Mutations in a minibinder designed against a Streptomyces MerR family regulator

The target was a MerR family transcriptional regulator from an unclassified Streptomyces.

Target sequence: MADKREYRTEELAREAGITVRTLRFYRERKLLPPPRREGRIVWYDDHHLARLRTIAALLERGHTLTGIAELADALDHGRDVADLLGVGGPTEEEPVRLTPEELAARFEGQVTTENLAAALDLGYLGTDGDEIVHVSRRLLDVCSALVREGIPLAEVLAAGVRVREHADALAELFTALILRHATEEDLPRLRPLARSVMEAELSLALDRRLREPQAGPQTSVKHNV

Starting binder sequence: NEAARRLEGKFISLMFKVILFARRYERGPGDDALDEVEALRRELEEIAAEFLEELRRGDDGSFTERDVRRLIRNYRSIRDLLRDLEEAVRQ

In silico complex, binder last:
């Protein structure tokens, strides 16, 4: 519900510092997302203006229009997925498009209404017309691999809820720590360090559990749920 | 089995539609909510009719017993959810 400035073609060109002819050329090359149509009138928004400014900056740095078009197509694809899944912006995860048949095949008959609802609640899945979109190729691959190893999909998804809770807490912790000593602009640079710490700490935690004397496998106690 | 996979895909597609409709309805019923439930029910019955036609063909290897049970479970699950939605919409 944010108030957005909208532009007619001539206004957009003026704001971007280009000619209308150049703007039309960029449209023909598909360097811009499609405008909103209202009858015969086309409307552009601040996203289009930002795109034009990005194109200008890339051209100034020596990039080719072909390379910029490939980048623009990738950004439009990622934006469409983000809008569909409600994430609102770029993600470092690679989304995956599947047909319903492909989803069924990946999970060997375990796509039930309950499991589908759970995946939707986690934000793992959405739809785009007749296609299904998964937010992350590596999460899809891991979930599928666990099911192939014999873990019921419902249990994989329930574990995913628990993992999400811990990941959210860790993300909050590291974001707060970083912002006490750096700025929001530094977060992308420092993000790989946070990931590395978490991976190392998980590895150490798993080592500790494997070394500790445990109540071994218990046939009845673990099944009380 | 190609026919079983195709039908399962159709049921999964309908599962998405029904679940997403239910979530939208919880936030605010539309004027046409009962019409939407009826359209979803028609789609379910169209898939069921296709399933029955494939069973009547009786090709070797067309459906395993497991395939049939899974497809019936999918149908029932969607049918029951639509019944609950229709009851809520009629309230």
């Amino acid at each position: 519900m944010a108030d957005k400035r909208e532009y007619r073609t001539e206004e957009l060109a003026r704001e971007a510092g280009i000619t209308v002819r150049t703007l039309r050329f960029y449209r023909e090359r598909k360097l811009l997302p499609p405008p909103r149509r209202e009858g015969r009138i086309v409307w552009y928004d601040d996203h289009h203006l930002a795109r034009l400014r990005t194109i200008a900056a890339l051209l100034e740095r020596g990039h080719t229009l072909t390379g910029i078009a490939e980048l623009a197509d990738a950004l439009d694809h990622g934006r469409d997925v983000a809008d569909l899944l409600g994430v609102g912006g770029p993600t470092e995860e690679e989304p995956v498009r599947l047909t319903p048949e492909e989803l069924a095949a990946r999970f060997e008959g375990q796509v039930t209404t309950e499991n589908l609802a759970a995946a939707l609640d986690l934000g793992y899945l959405g739809t785009d017309g007749d296609e299904i979109v998964h937010v992350s190729r590596r999460l899809l691959d891991v979930c599928s691999a666990l099911v192939r190893e014999g873990i019921p999909l419902a249990e994989v998804l329930a574990a995913g809820v628990r993992v999400r809770e811990h990941a959210d807490a860790l993300a909050e912790l590291f974001t707060a720590l970083i912002l006490r000593h750096a700025t929001e602009e530094d977060l992308p640079r420092l993000r790989p360090l946070a990931r590395s710490v978490m991976e190392a700490e998980l590895s150490l935690a798993l080592d500790r559990r494997l070394r500790e004397p445990q109540a071994g496998p218990q046939t009845s106690v673990k099944h009380n749920v | 089995n190609e026919a079983a996979r195709r039908l399962e895909g159709k049921f999964i597609s309908l599962m998405f539609k029904v679940i997403l409709f239910a979530r939208r309805y919880e936030r605010g019923p539309g004027d046409d909510a009962l019409d939407e439930v009826e359209a979803l029910r028609r789609e379910l019955e169209e898939i069921a009719a296709e399933f029955l036609e494939e069973l009547r063909r009786g090709d070797d290897g067309s459906f395993t017993e497991r395939d049939v049970r899974r497809l019936i479970r999918n149908y029932r699950s969607i049918r029951d959810l639509l019944r609950d939605l229709e009851e809520a919409v009629r309230q």

Nothing here rests on binding measurements; all structures and effects are predictions.

1. With E8R, N74K and I78K, predicted affinity was far lower than for the starting design. Binder E8, in helix 1, had rested on target A104, while N74 and I78, in helix 3, only grazed target V111 and T113. The variant could not be placed reliably. Added positive charge may have suited these uncharged partners poorly.

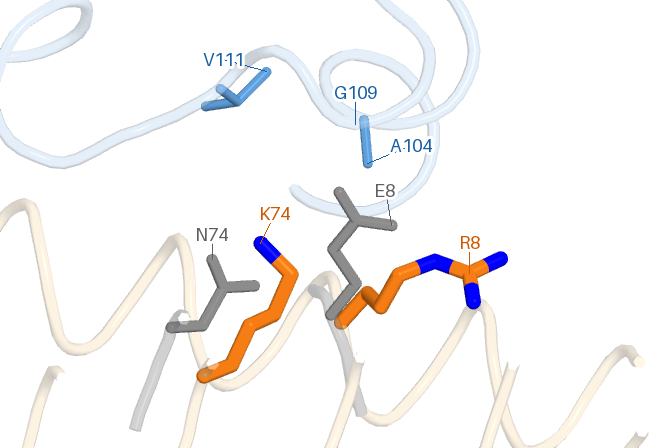
E8R and N74K near target A104, G109 and V111, with old side chains in gray, new ones in orange and target residues in blue. Each close-up shows one of several predicted models, with close polar atoms joined by dashes; the discussion ignores those that don't recur across predictions.

2. S13R, F16L and R23A, all in helix 1, were predicted to diminish binding. The pose shifted, and binder R13 leaned on target P100. Binder F16 had nestled among target L116, L120, L125, T127 and I132, but the smaller leucine missed L125. Alanine gave up binder R23's salt bridge to target D121 and hydrogen bond to the A117 backbone. Either loss could have contributed.

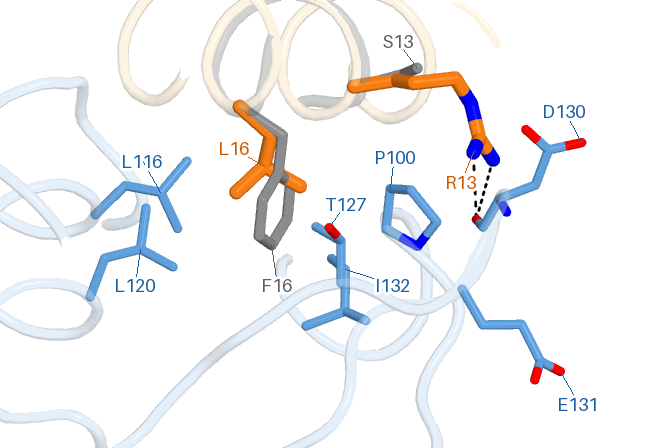
F16L and S13R near target P100, L116, L120 and I132, with the old binder laid onto the new pose.

3. The variant carrying I12V, M15K and N74T was expected to be a much weaker binder. The shorter valine kept target P100 and V111 but lost A104. Binder M15 had lain across target T112, T113 and L116; lysine retained T113 and hydrogen-bonded to the V111 backbone. Binder E8, R73 and S77 also lost interactions. The new bond apparently could not repay the lost nonpolar contact.

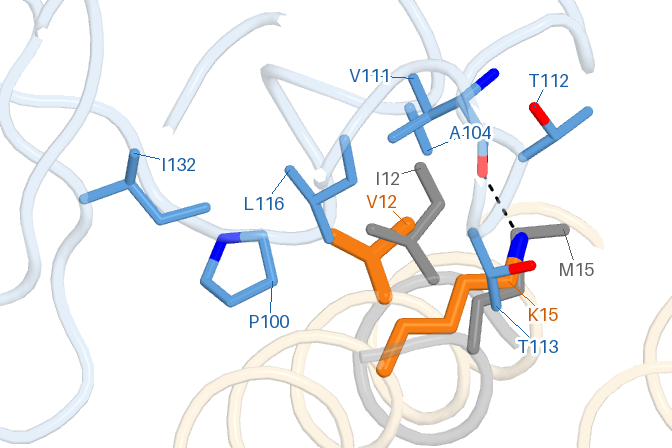
I12V and M15K beside target P100, A104, V111, T113 and L116.

4. F16Y with S77V was predicted to bind far worse, and no dependable pose emerged. Tyrosine's hydroxyl may have fitted badly in the largely hydrophobic pocket around target L116, L120 and I132. However, valine also removed the hydroxyl through which binder S77, in helix 3, bonded to target T113, so the cause was unresolved.

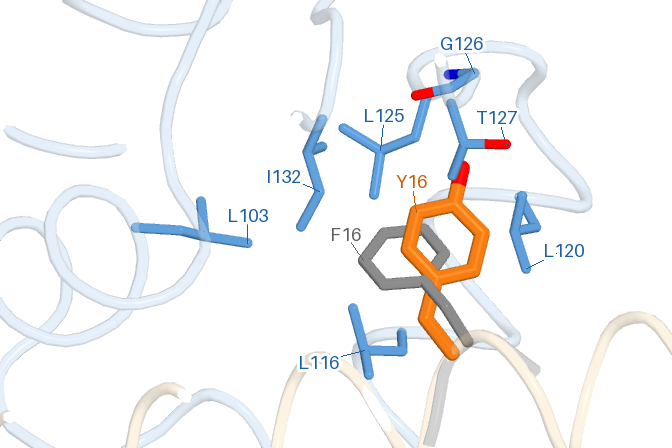
F16Y among target L116, L120, L125, T127 and I132.

5. Together, R27L in helix 1 and E36Q and A48H in helix 2 were predicted to boost binding. The pose shifted, but none of these positions held a lasting contact with the target before or after, so contacts did not explain the gain. This variant became the incumbent, and all three mutations were carried forward.

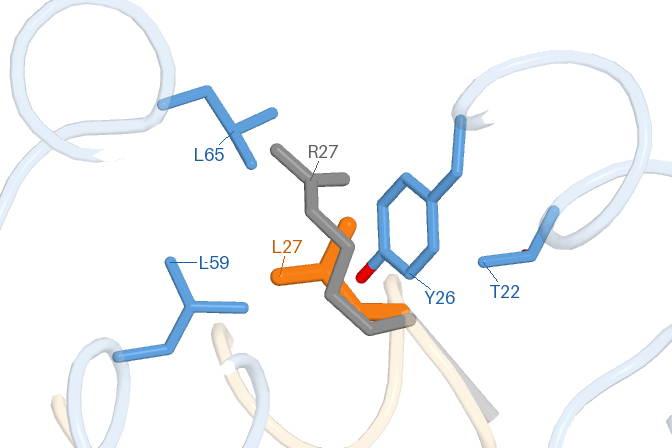
R27L near target T22, Y26, L59 and L65, with the old binder laid onto the new pose.

6. Predicted affinity was lower with E8A and L27V than for the incumbent. Alanine scarcely reached target A104, and binder position 27 remained without a stable partner. In a shifted pose, binder S13 met target P100, but binder F16 lost target L125. Looser packing along helix 1 was a plausible cause.

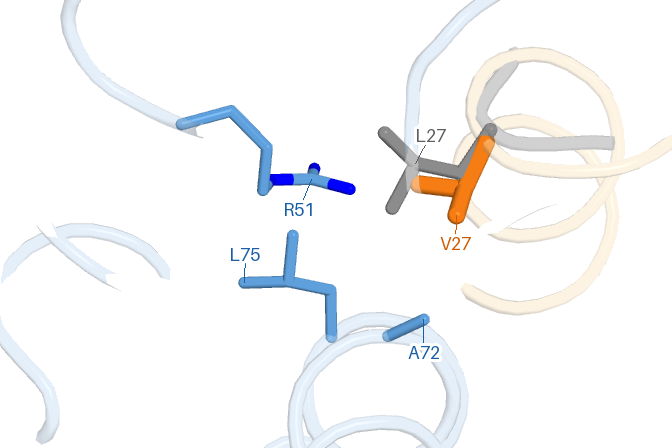
L27V near target R51, A72 and L75, with the old binder laid onto the new pose.

7. Combining M15Q and F16L gave what was expected to be a weaker binder. Glutamine hydrogen-bonded to target T113 and kept L116 but lost T112, while leucine fell short of target L125 and T127. New contacts, from binder R24 to target E60 and binder L27 to target L65, apparently did not offset the reduced hydrophobic bulk.

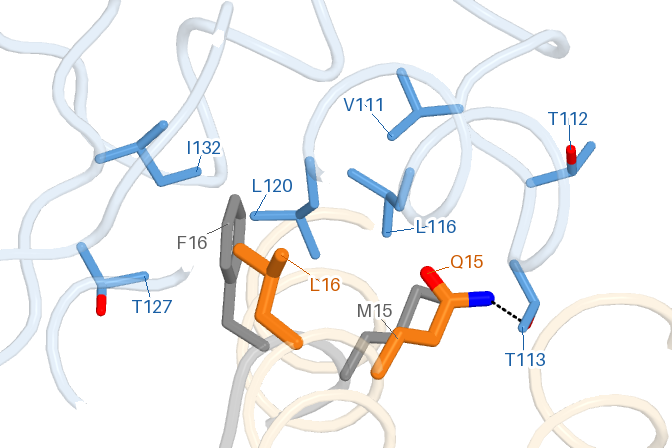
F16L and M15Q beside target T112, T113, L116, L120 and I132.

8. The variant with R6Y and R23D, both in helix 1, was predicted to bind better. Binder position 6 only brushed target E101 either way. Aspartate abandoned arginine's bonds to target A117 and D121 and, in a shifted pose, settled against target T64 and L65, hydrogen-bonding to the L65 backbone. Binder L20 now met target G62, and binder R24 lay against target L59 and bonded to its backbone. A short carboxylate suits a backbone amide, and this added patch probably explained the gain, although neither mutation was tested alone. The variant became the incumbent.

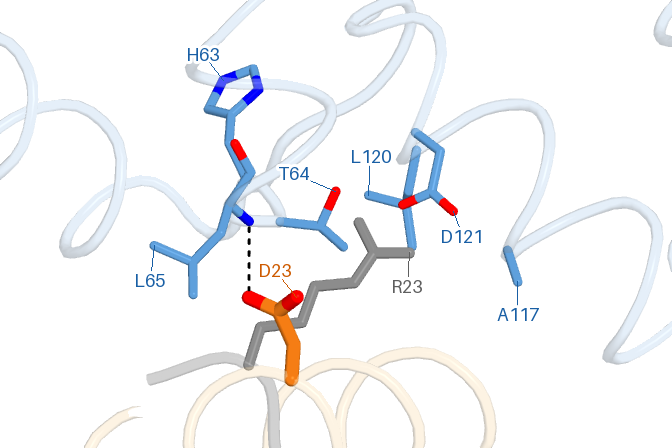
R23D with target T64, L65, A117 and D121.

9. R5H, R24K and N74R were predicted to diminish binding sharply, and the complex could not be modelled with confidence. Binder R5 had touched target A105, whereas N74 was marginal. Binder R24 had bonded to the backbones of target L59 and H63. Lysine kept the charge but may have been unable to bridge them as arginine's broad guanidinium group did.

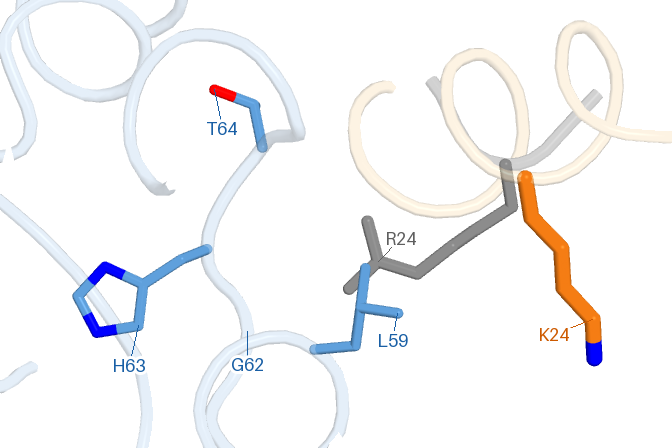
R24K near target L59, G62, H63 and T64, with the variant laid onto the earlier design's pose.

10. For R24M, L27H and I78T, predicted affinity was much lower. Methionine could not donate the side-chain hydrogen bonds of binder R24. In the incumbent, binder L27 sat against target F25, Y26 and L65, with a backbone hydrogen bond to R21; the more polar histidine kept none of this. Binder position 78 stayed peripheral, while L20 and D23 lost target G62 and T64, suggesting that the whole patch had loosened.

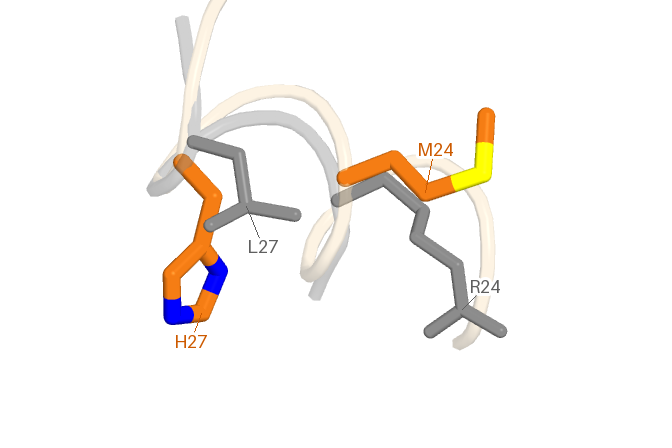
L27H and R24M, with the old binder laid onto the new pose and no target residue close enough to draw.

11. M15Q paired with E87R was expected to make a far weaker binder. Glutamine again bonded to target T113 and lost T112, while position 87, in helix 3, stayed clear of the target. The pose shifted: binder E45 and L52 gained contacts, but L20 left target G62 for L120, and D23 lost target T64 and its bond to L65. Those losses probably mattered, though neither mutation could be singled out.

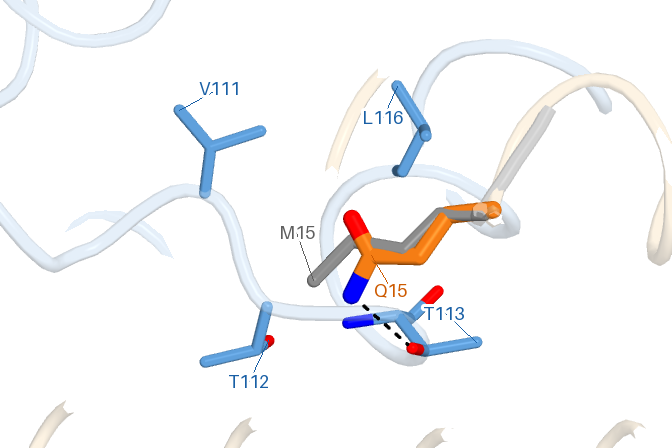
M15Q beside target V111, T112, T113 and L116.

12. E26Q and F63P left predicted affinity about unchanged, and the incumbent was retained. Binder E26, in helix 1, had rested on target F25 and formed a salt bridge with R29. Glutamine kept F25, added L65 and hydrogen-bonded to R29, so the charge seemed dispensable. Binder position 63, in a loop, stayed away from the interface.

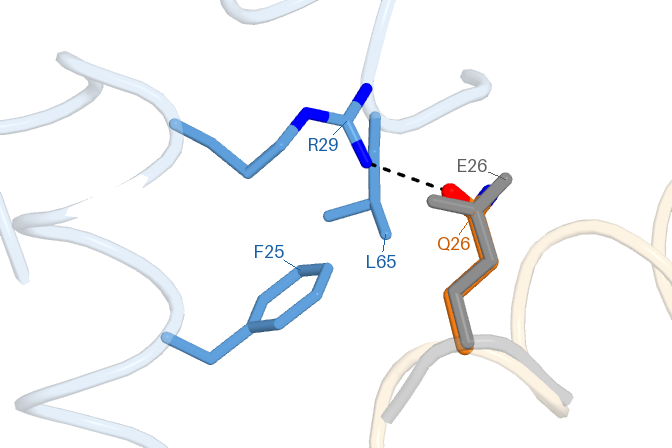
E26Q with target F25, R29 and L65.

13. With F16Q, D23G and E26D, the design was predicted to bind much worse, and its placement was uncertain. Glutamine brought a polar amide to the position that had filled the hydrophobic pocket. Glycine removed the side chain that met target T64 and L65 and could have destabilized helix 1, while aspartate shortened the reach toward target R29. Any of these might have been responsible.

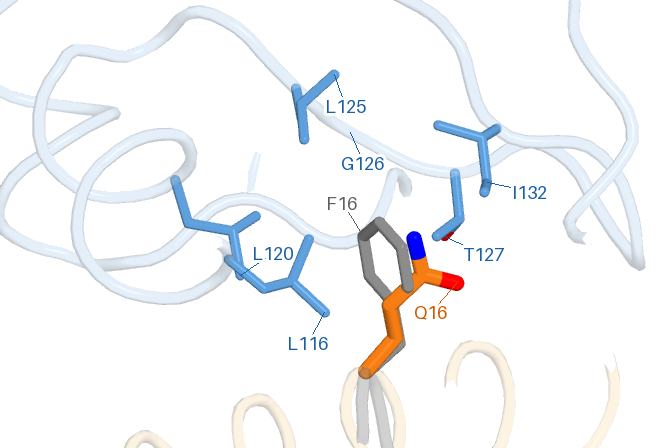
F16Q near target L116, L120, L125 and I132, with the variant laid onto the earlier design's pose.

14. Predicted affinity was far lower with F16H and E26Q, and no trustworthy pose was found. Since E26Q had been tolerated in variant 12, F16H was the likelier cause. Histidine's smaller, polar ring was probably a poor substitute for phenylalanine among target L116, L120, L125 and I132.

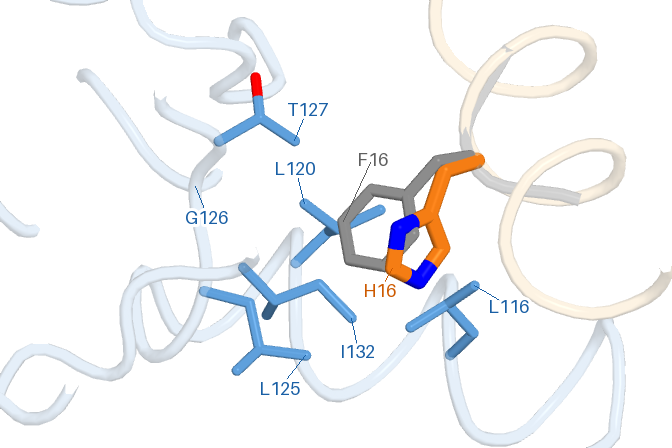
F16H near target L116, L120, L125 and I132, with the variant laid onto the earlier design's pose.

15. Y6R, L20W and R70E were predicted to diminish binding greatly. Binder position 6 remained marginal. The bulky tryptophan lost target G62 and only skimmed T127, and binder D23 came away from target T64 and L65. In helix 3, glutamate kept target G109 but forfeited binder R70's salt bridge to target E108. Both crowding and charge repulsion were plausible causes.

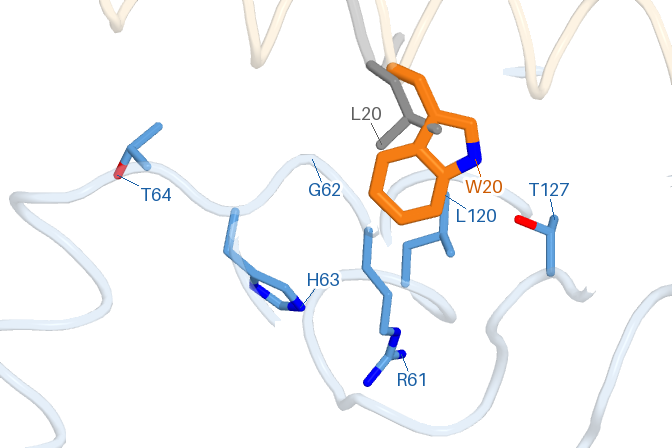
L20W near target G62, T64, L120 and T127.

16. The combination of I12V, M15K and E26R was expected to be a much weaker binder and yielded no reliable complex. It repeated the mutations of variant 3 that had thinned nonpolar contact around target A104 and L116. It also replaced the salt-bridge partner of target R29 with a like charge, which may have added repulsion.

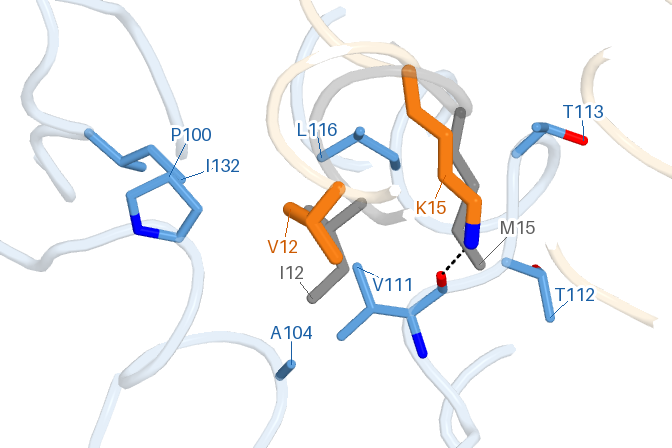
I12V and M15K near target P100, A104, V111, T113 and L116.

The best design was variant 8, carrying R6Y, R23D, R27L, E36Q and A48H. It was predicted to bind far better than the starting design, with a confidently modelled interface.

Final binder sequence: NEAARYLEGKFISLMFKVILFADRYELGPGDDALDQVEALRRELEEIHAEFLEELRRGDDGSFTERDVRRLIRNYRSIRDLLRDLEEAVRQ

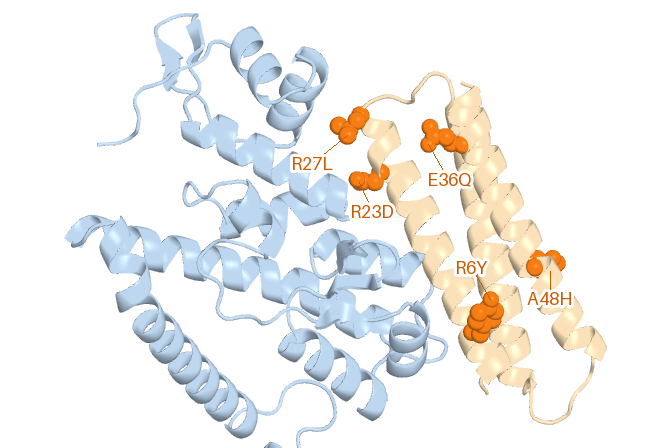
The final complex, with the target in pale blue, the binder in pale orange and side chains that differ from the start as orange spheres.

The predictions favored a hydrophobic face on binder helix 1: I12 against target P100, A104 and V111, M15 across target T112, T113 and L116, F16 in the pocket lined by target L116, L120, L125, T127 and I132, and I19 beside target A117 and L120. Further along, they favored leucine at 20 against target G62, a short acidic residue at 23 for the target L65 backbone, arginine at 24 for the target L59 and H63 backbones, and leucine at 27 against target F25, Y26 and L65. Binder position 26 accepted glutamate or glutamine opposite target R29. At the edges, binder E8 met target A104, R70 paired with target E108, and S77 touched target T113.

Although mutations were always tested in combination, the predictions argued against shrinking binder I12 or F16, adding polarity at 15, 16 or 27, enlarging L20, replacing R24, or placing like charges opposite target R29 and E108.